# Reshaping a nanobody against a Thermococcus DUF2299 protein

The target, a DUF2299 domain-containing protein from Thermococcus, or possibly one domain of it: MAGTHETIEVIKGIIHILEQAKMPSGIHIENSRDVTVEGNILINCGIEVKNSEKVEVFANRVDDKTRGEVIELLYDLIALLKYQPRDRSKIKEVLSKIKQIAEPVYYALISVSTLKDIMGL

The starting binder, a 119-residue nanobody: QVQLVESGGGLVQAGGSLRLSCGASGTYDIILSMGWYRQASGKQRELVASIVDEDEERYADSVKGRFTISRDNAKNTVYLQMNSLKPEDTAVYYCKAKFLGSLSFEDYWGQGTQVTVSS

Predicted starting complex, target first:
């Protein structure tokens, strides 16, 4: 299951990024294009975006509850990938829930061919 | 029907240690993950630690370096070694197990065990 191990390592990398997003910061983006803001912890502060286009904000505005829910779903995904035979229906369900509450995380996940194939993309 | 039975809670002085155990009885089904949550009086239940299989461990920041989760798949048992206990660790500790059910994930919770850490 070489592809399974590689997929799990990608998921663990995403978990690490989300855990680092606990660091306090305030971020202001103005008069900009093609900006990605990810992996920042925003406690009692926000991201202000003015006069900008194609700004992607990923894992930055996740409060502790929502971020905790995404991390829990990512661990569920790891467990499902370790389970044999693979339950594609359950994997799809978890990925769809991640898309609903943390869309940038979903797109990072489906960049992995195993998960892209499960979603039929 | 699956039952989760916790043990090992009690009263301990700050700086002390406790070891919690949680066994799943009545099943040989696949347990995807097991873990520990705690709820202090007037607070929301929070994750303490969880483990997928025997090697993918997760800890709350507040317990990293002090608590260790482990799992014995052969016994369907999860353990929480709690060292360097602080009064802030006082809570009811709940065991949780997640099963792969035929129709859905099935989450089971223990009844809880009280841990009280005195100054």
């Amino acid at each position: 299951m070489a592809g399974t191990h590689e997929t799990i390592e990608v998921i663990k990398g995403i978990i690490h990024i989300l855990e680092q997003a606990k660091m306090p910061s305030g971020i202001h983006i103005e008069n900009s294009r093609d900006v990605t803001v990810e992996g920042n912890i925003l406690i009692n502060c926000g991201i202000e975006v003015k006069n900008s286009e194609k700004v992607e904000v990923f894992a930055n505005r996740v409060d502790d509850k929502t971020r905790g829910e995404v991390i829990e779903l990512l661990y569920d995904l790891i467990a499902l990938l370790k389970y044999q035979p693979r339950d594609r229906s359950k994997i799809k369900e978890v990925l769809s829930k991640i898309k609903q509450i943390a869309e940038p995380v979903y797109y990072a996940l489906i960049s992995v061919s195993t998960l892209k194939d499960i979603m039929g993309l | 029907q699956v039952q989760l039975v916790e043990s090992g809670g009690g009263l301990v002085q700050a700086g002390g240690s406790l070891r919690l155990s949680c066994g799943a009885s009545g099943t040989y089904d696949i347990i995807l993950s097991m873990g520990w949550y705690r709820q202090a009086s007037g607070k929301q239940r929070e994750l303490v630690a969880s483990i997928v299989d025997e090697d993918e461990e997760r800890y709350a920041d507040s317990v990293k370096g002090r608590f260790t989760i482990s799992r014995d798949n052969a016994k369907n048992t999860v353990y929480l070694q709690m060292n360097s206990l602080k009064p802030e660790d006082t809570a009811v500790y709940y065991c949780k197990a997640k099963f792969l059910g035929s129709l859905s994930f099935e989450d089971y919770w223990g009844q809880g065990t009280q841990v009280t850490v005195s100054s």

The site was mostly helical. Target I71, L73, Y75, I78, A79, L80, V94 and the loop residue Y83 offered nonpolar surface, amid acidic E19, E72, D76 and E93 and basic K12, K82, K90 and K97. Residues are numbered sequentially along each chain, not by an antibody scheme, and belong to the binder unless marked as the target's.

Every structure and outcome here was predicted by computer, and none was measured in a laboratory.

## CDR2 beside target I71 and Y75

The first variant combined E57Y and R58Y. E57 had grazed target Y75, while R58 lay against target I71 and Y75. This variant was predicted to bind less tightly than the starting design. It had no reliable pose, so whether the new rings could pack against the target remained unknown.

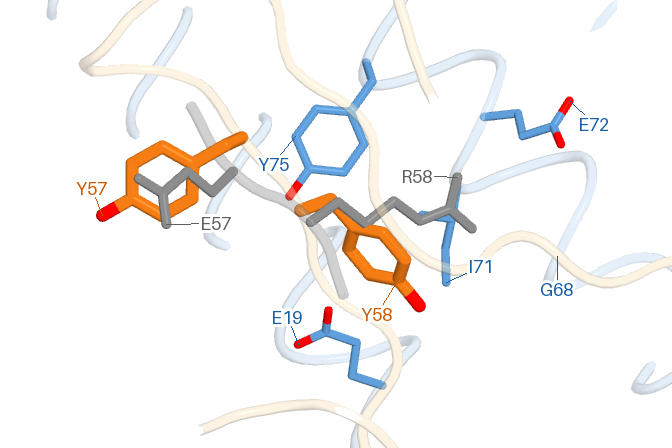
R58Y and E57Y near target I71, E72 and Y75, with old side chains in gray, new ones in orange and target residues in blue. These views use one predicted model apiece and draw its polar contacts as dashes; the discussion ignores those that don't recur across predictions.

Next came R58K, with K98N and F105M in CDR3. K98 had formed a salt bridge with target D76, and F105 had rested on target L80. Predicted binding deteriorated, again without a dependable pose. Asparagine cannot supply lysine's positive charge, which may have mattered opposite an aspartate.

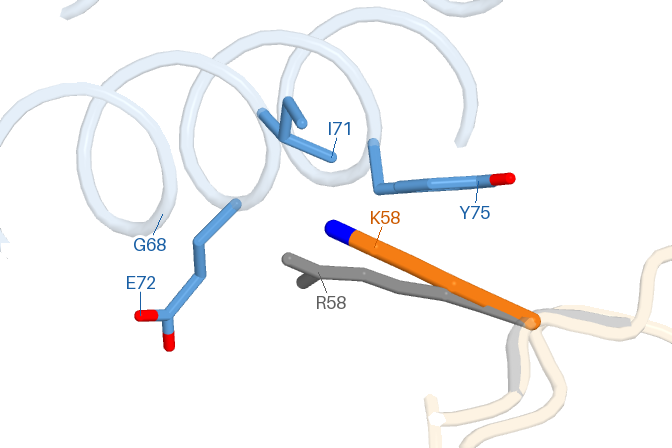
R58K, laid onto the earlier design's pose, near target I71, E72 and Y75.

R58H was paired with L100I, which changed a leucine lying on target Y83. The pair was expected to weaken binding, and the binder could not be placed with confidence. Histidine is shorter than arginine and mostly uncharged, so it may have been a poor substitute.

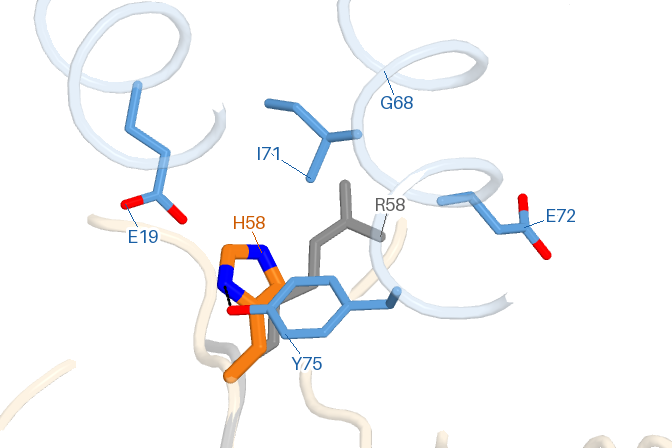
R58H near target E19, I71, E72 and Y75.

Another variant joined R58F to L32G and S104Y. L32, in CDR1, had covered target A79 and Y83, while S104 only brushed target K90. The complex was predicted to form less readily, and its geometry was uncertain. All these losses shared the replacement of R58, suggesting that arginine suited the position, although other edits always accompanied it. The starting design stayed in place.

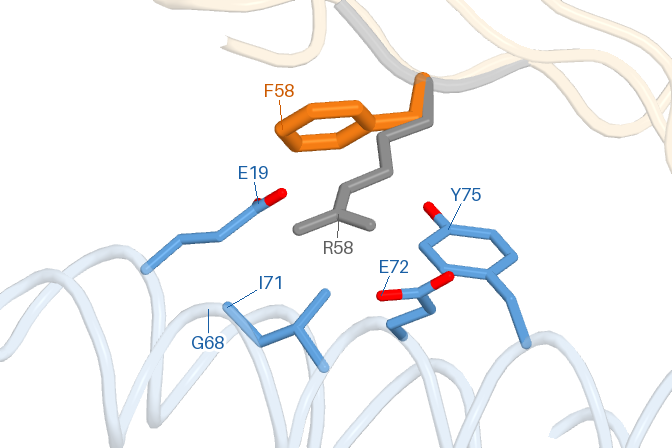
R58F, laid onto the earlier design's pose, near target E19, I71, E72 and Y75.

## CDR3 between target E72 and K97

L103S and S104D changed neighbors near target K90. The backbone of L103 had hydrogen-bonded to that lysine, which S104 hardly reached. This variant was predicted to bind more tightly than the starting design and became the best design so far. S103 kept the hydrogen bond, as a backbone contact needs no particular side chain. D104 added a salt bridge to target K90, which probably outweighed repulsion from nearby target E93.

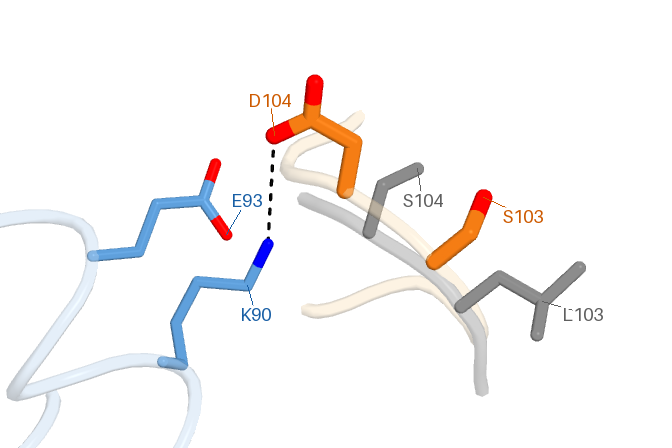
S104D and L103S beside target K90 and E93.

K98R, L100W and D107N followed. K98 now bridged target E72 and D76, L100 touched target Y83 and K90, and D107 had no lasting contact. Modelled binding improved over the best design so far, and all three edits were carried forward. R98 kept the salt bridges and added packing on target E72, while W100 spread across target L80, K90, E93 and V94. N107 still made no steady contact.

The surroundings shifted too. D29 and I30 reached target K90 and L32 reached target L80, while S103 and D104 lost their bonds to target K90, and F105 left target L80. Broader packing by the larger side chains plausibly paid for these losses.

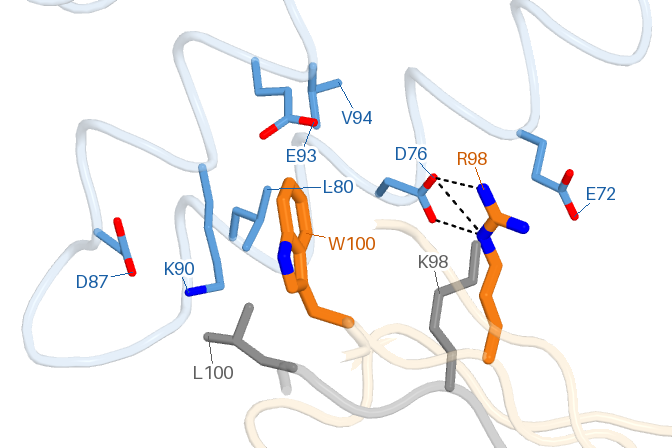
L100W and K98R among target E72, D76, L80, K90, E93 and V94.

F105A, made alone, removed a ring that now sat against target L73, D76, V94 and K97. It was expected to improve binding and was kept. A105 scarcely touched target D76, and W100 lost contact with target L80, so the contacts did not explain the gain. Perhaps the ring had crowded the rearranged loop.

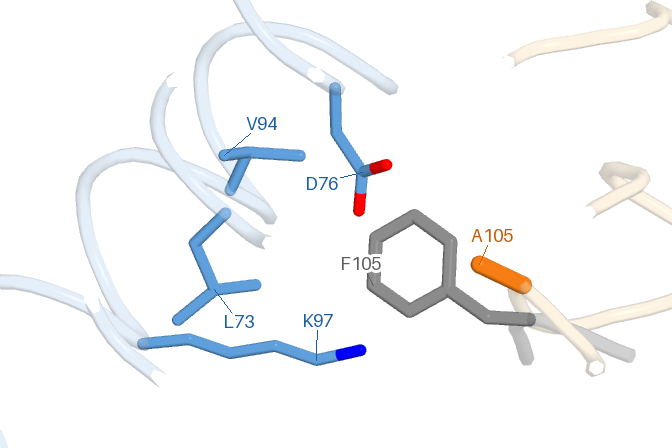
F105A facing target L73, D76, V94 and K97.

## The charged contacts of CDR2 and CDR3

E56W, K96Y and R98Y exchanged charges for aromatic rings. E56 had lain against target K12 and K82, forming a salt bridge with the former. K96 had paired with target E72, and R98 with target E72 and D76. The complex was predicted to form far less readily, and no trustworthy pose emerged. Leaving the target's acidic patch without its positive partners was a likely cause.

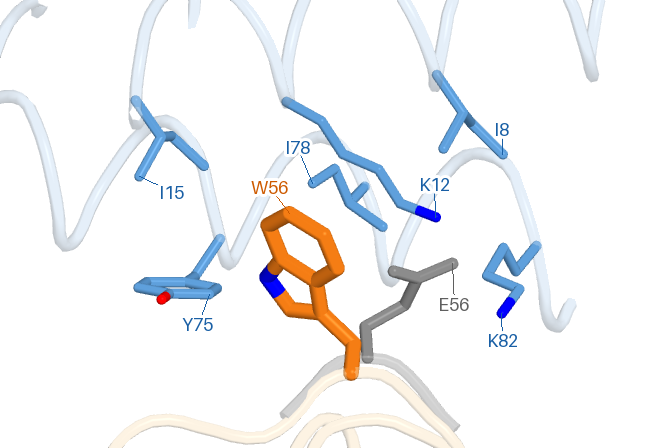
E56W near target K12, Y75, I78 and K82.

E56W was tried again, with W100Y and D104Q. W100 had covered target K90, E93 and V94, and D104, still close to target E93, now bridged to target K97. This variant was predicted to bind far less tightly than the best design so far. W56 packed on target I8, K12, Y75 and I78, but V52 lost target I78. Y100 touched target L80 and K90, and Q104 only skimmed target E93. The new packing apparently could not offset the lost salt bridges and the smaller ring at 100.

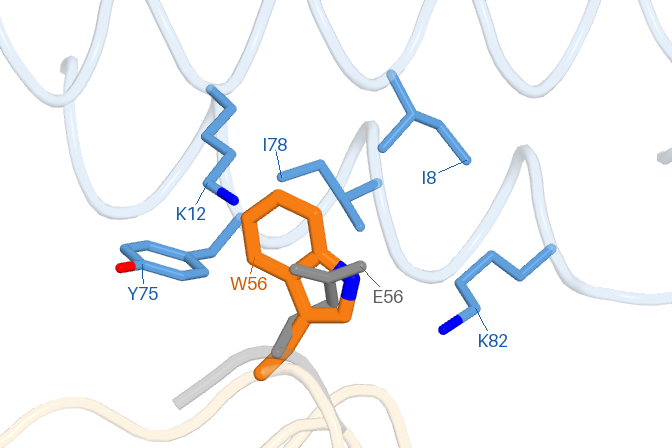
E56W among target I8, K12, Y75, I78 and K82.

## CDR1 and CDR2 around target A79

D29M, I30V and V52L came together. D29 had paired with target K90, I30 had touched target Y83 and K90, and V52 had nestled against target Y75, I78 and A79. Computed binding deteriorated. M29 found no steady partner, V30 kept only target Y83, and L52 only target I78. The salt bridges from D55 to target K82 and from R58 to target E19 also disappeared, suggesting that the larger leucine displaced CDR2.

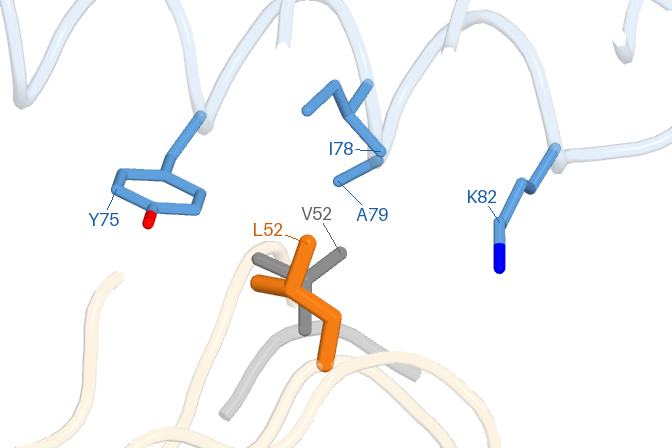
V52L near target Y75, I78, A79 and K82.

L32V and D53A shortened a leucine spanning target D76, A79 and L80 and neutralized an aspartate paired with target K82. They were expected to weaken binding. V32 fell short of target L80, and A53 touched target A79 and K82 without a salt bridge. New hydrogen bonds from R58 to target Y75 and from the S102 backbone to target K90 seemingly did not repay the lost reach and charge.

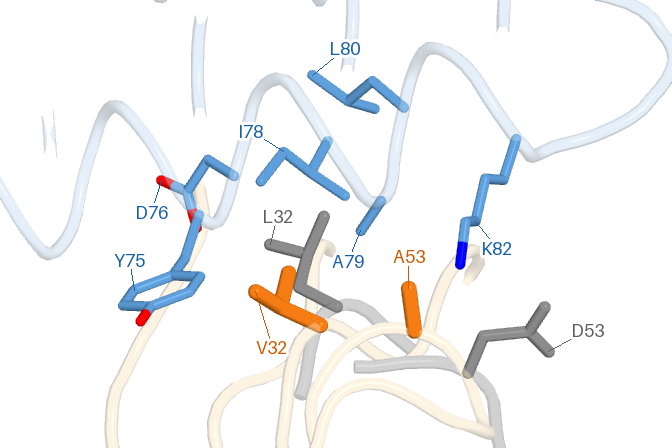
L32V and D53A near target D76, A79, L80 and K82.

V52M, K96N and A105F altered the valine beside target A79, the lysine paired with target E72, and the alanine grazing target D76. The complex was predicted to form far less readily, with no convincing pose. Restoring F105 undid an edit favored on its own, and added bulk at 52 or lost charge at 96 may have compounded the effect.

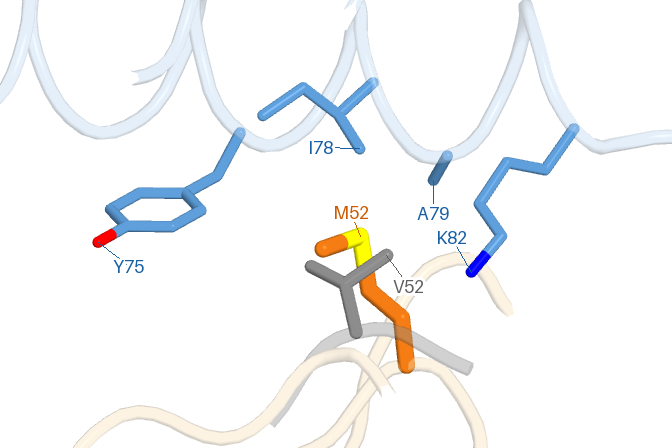
V52M near target Y75, I78, A79 and K82.

D29G alone removed the side chain bridging to target K90. This variant was predicted to bind about as tightly as the best design so far, and was not adopted. G29 made no lasting contact, while W100 regained target L80. The salt bridge therefore seemed dispensable, as those exposed to water often are.

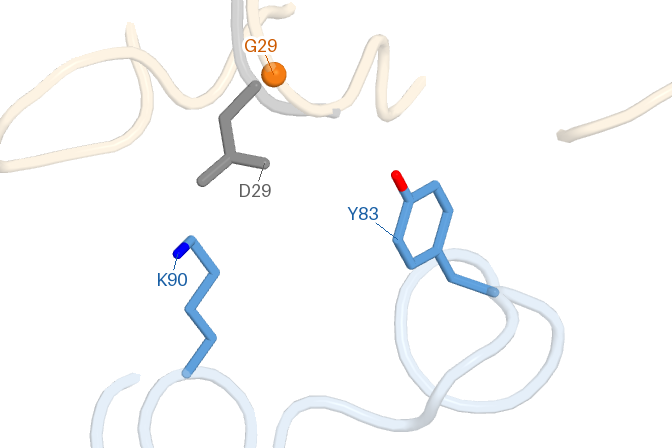
D29G near target Y83 and K90.

## Position 56 and the CDR1 contacts

D29T and E56Q neutralized the partners of target K90 and K12, respectively. Predicted binding declined against the best design so far. T29 had no steady contact, and Q56 packed only on target I78. V52 lost that same residue, and D55 lost its bridge to target K82. Since D29 had seemed dispensable, E56Q was the likelier cause.

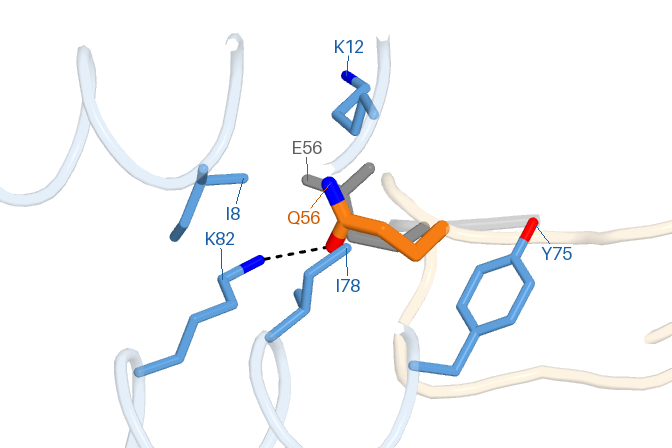
E56Q near target K12, I78 and K82.

I30L, E56T and E57T changed the isoleucine on target Y83 and K90, the glutamate between target K12 and K82, and the glutamate brushing target Y75. They were expected to improve binding, and all were kept. L30 touched only target Y83, and T57 remained marginal. T56 packed on target K12, Y75 and I78 and hydrogen-bonded to target K82. D55 traded its salt bridge to target K82 for a backbone hydrogen bond to target K12. Threonine's methyl and hydroxyl groups may have suited this partly nonpolar spot better than a charge, though the edit was not tested alone.

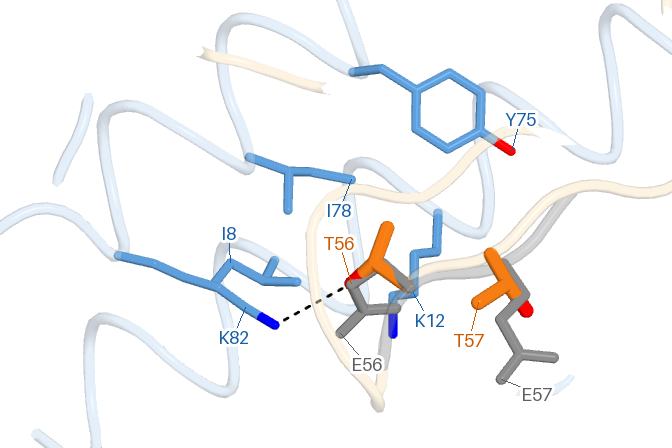
E56T and E57T near target K12, Y75, I78 and K82.

D29Y, R58S and R98T replaced the partners of target K90, of target E19 and Y75, and of target E72 and D76, respectively. The complex was predicted to form far less readily, and its pose was unresolved. Losing the arginines probably mattered most, since short, neutral side chains could match neither their reach nor their charge.

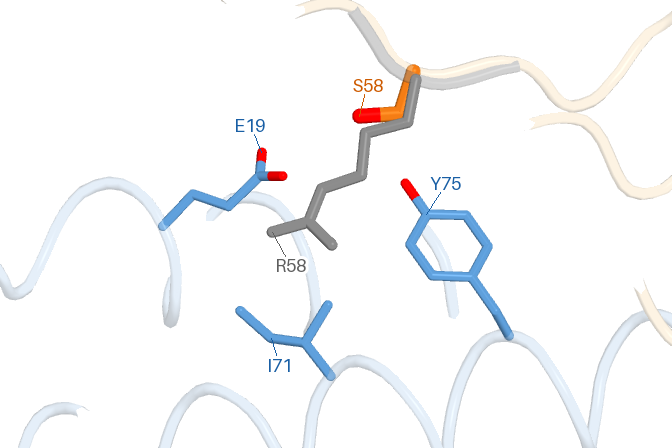
R58S, laid onto the earlier design's pose, near target E19, I71 and Y75.

L30W, L32I and T56N followed. L30 had rested on target Y83, L32 on target D76, A79 and L80, and T56 had both packed and bonded to target K82. This variant was predicted to bind less tightly than the best design so far. W30 extended to target A79 and L80, but I32 kept only target D76, and N56 merely grazed its surroundings. N107 also lost a hydrogen bond it had by now formed with target E72. A looser fit at 32 and 56 may have outweighed the ring's wider coverage.

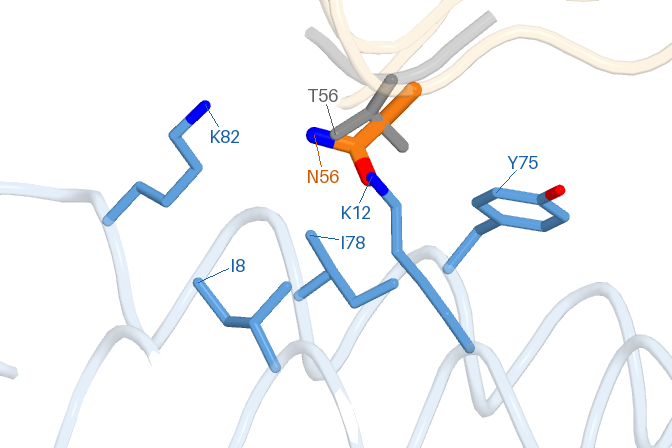
T56N near target K12, Y75, I78 and K82.

L32N, T56I and R58K changed the leucine over target L80, the threonine bonded to target K82, and the arginine linking target E19 and Y75. Modelled binding deteriorated sharply. N32 hydrogen-bonded to target D76 but lost target L80. I56 touched target K12 and K82 without a hydrogen bond, and K58 kept the salt bridge but left target Y75. Preserving size or charge was apparently insufficient when nonpolar packing was lost.

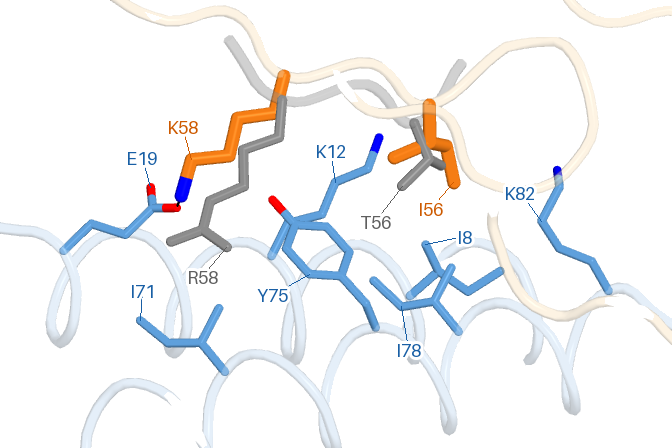
T56I and R58K near target K12, E19, Y75 and K82.

L30F and L32V altered the leucine on target Y83 and the one spanning target D76, A79 and L80. They were expected to weaken binding greatly. F30 added contact with target L80, but V32 retained only target A79. A larger neighbor again seemed unable to replace L32, although the contacts hardly explained so large a drop.

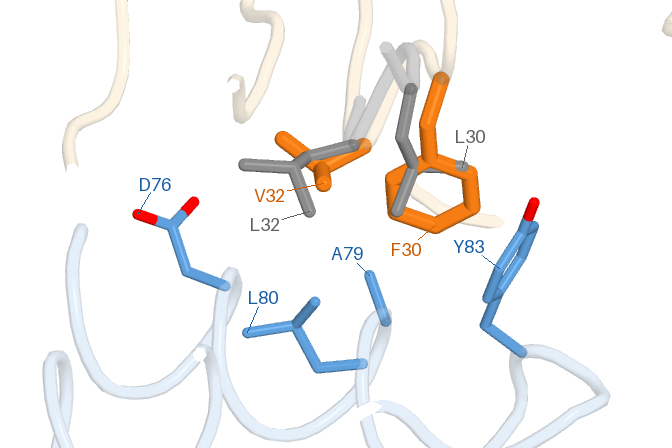
L32V and L30F near target D76, A79, L80 and Y83.

## The whole interface

The best design overall carried I30L, E56T, E57T, K98R, L100W, L103S, S104D, F105A and D107N. It was predicted to bind far better than the starting design, with a confidently modelled interface.

Its sequence: QVQLVESGGGLVQAGGSLRLSCGASGTYDLILSMGWYRQASGKQRELVASIVDEDTTRYADSVKGRFTISRDNAKNTVYLQMNSLKPEDTAVYYCKARFWGSSDAENYWGQGTQVTVSS

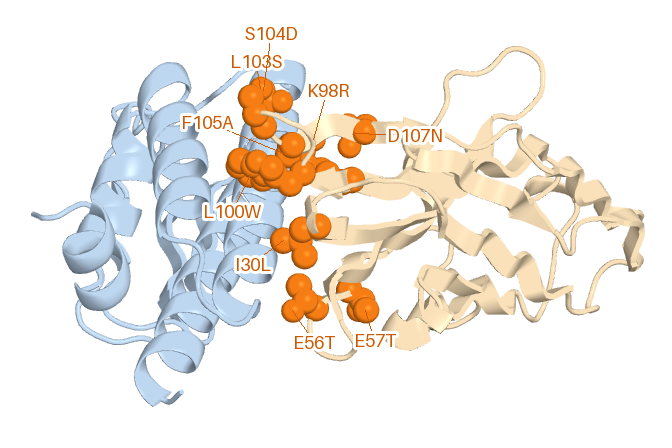
The final complex, with the target in pale blue, the binder in pale orange and side chains that differ from the start as orange spheres.

The predictions favored positive side chains opposite the target's acids: K96 at target E72, R98 at target E72 and D76, and R58 reaching target E19 while lying on target Y75. They favored acidic D53 and D104 opposite target K82 and K97, whereas the D29 salt bridge appeared optional.

For packing, they favored leucine at 32 across target D76, A79 and L80, leucine at 30 on target Y83, compact valine at 52 on target A79, and tryptophan at 100 over target K90, E93 and V94. Position 56 did best with threonine, which could both pack and hydrogen-bond, and 105 with a small alanine.

They disfavored replacing R58 or L32, removing the charge at 96 or 98, and adding bulk at 52, 56 or 105. Only F105A and D29G were tested alone, so the other preferences remain inferences from combined edits.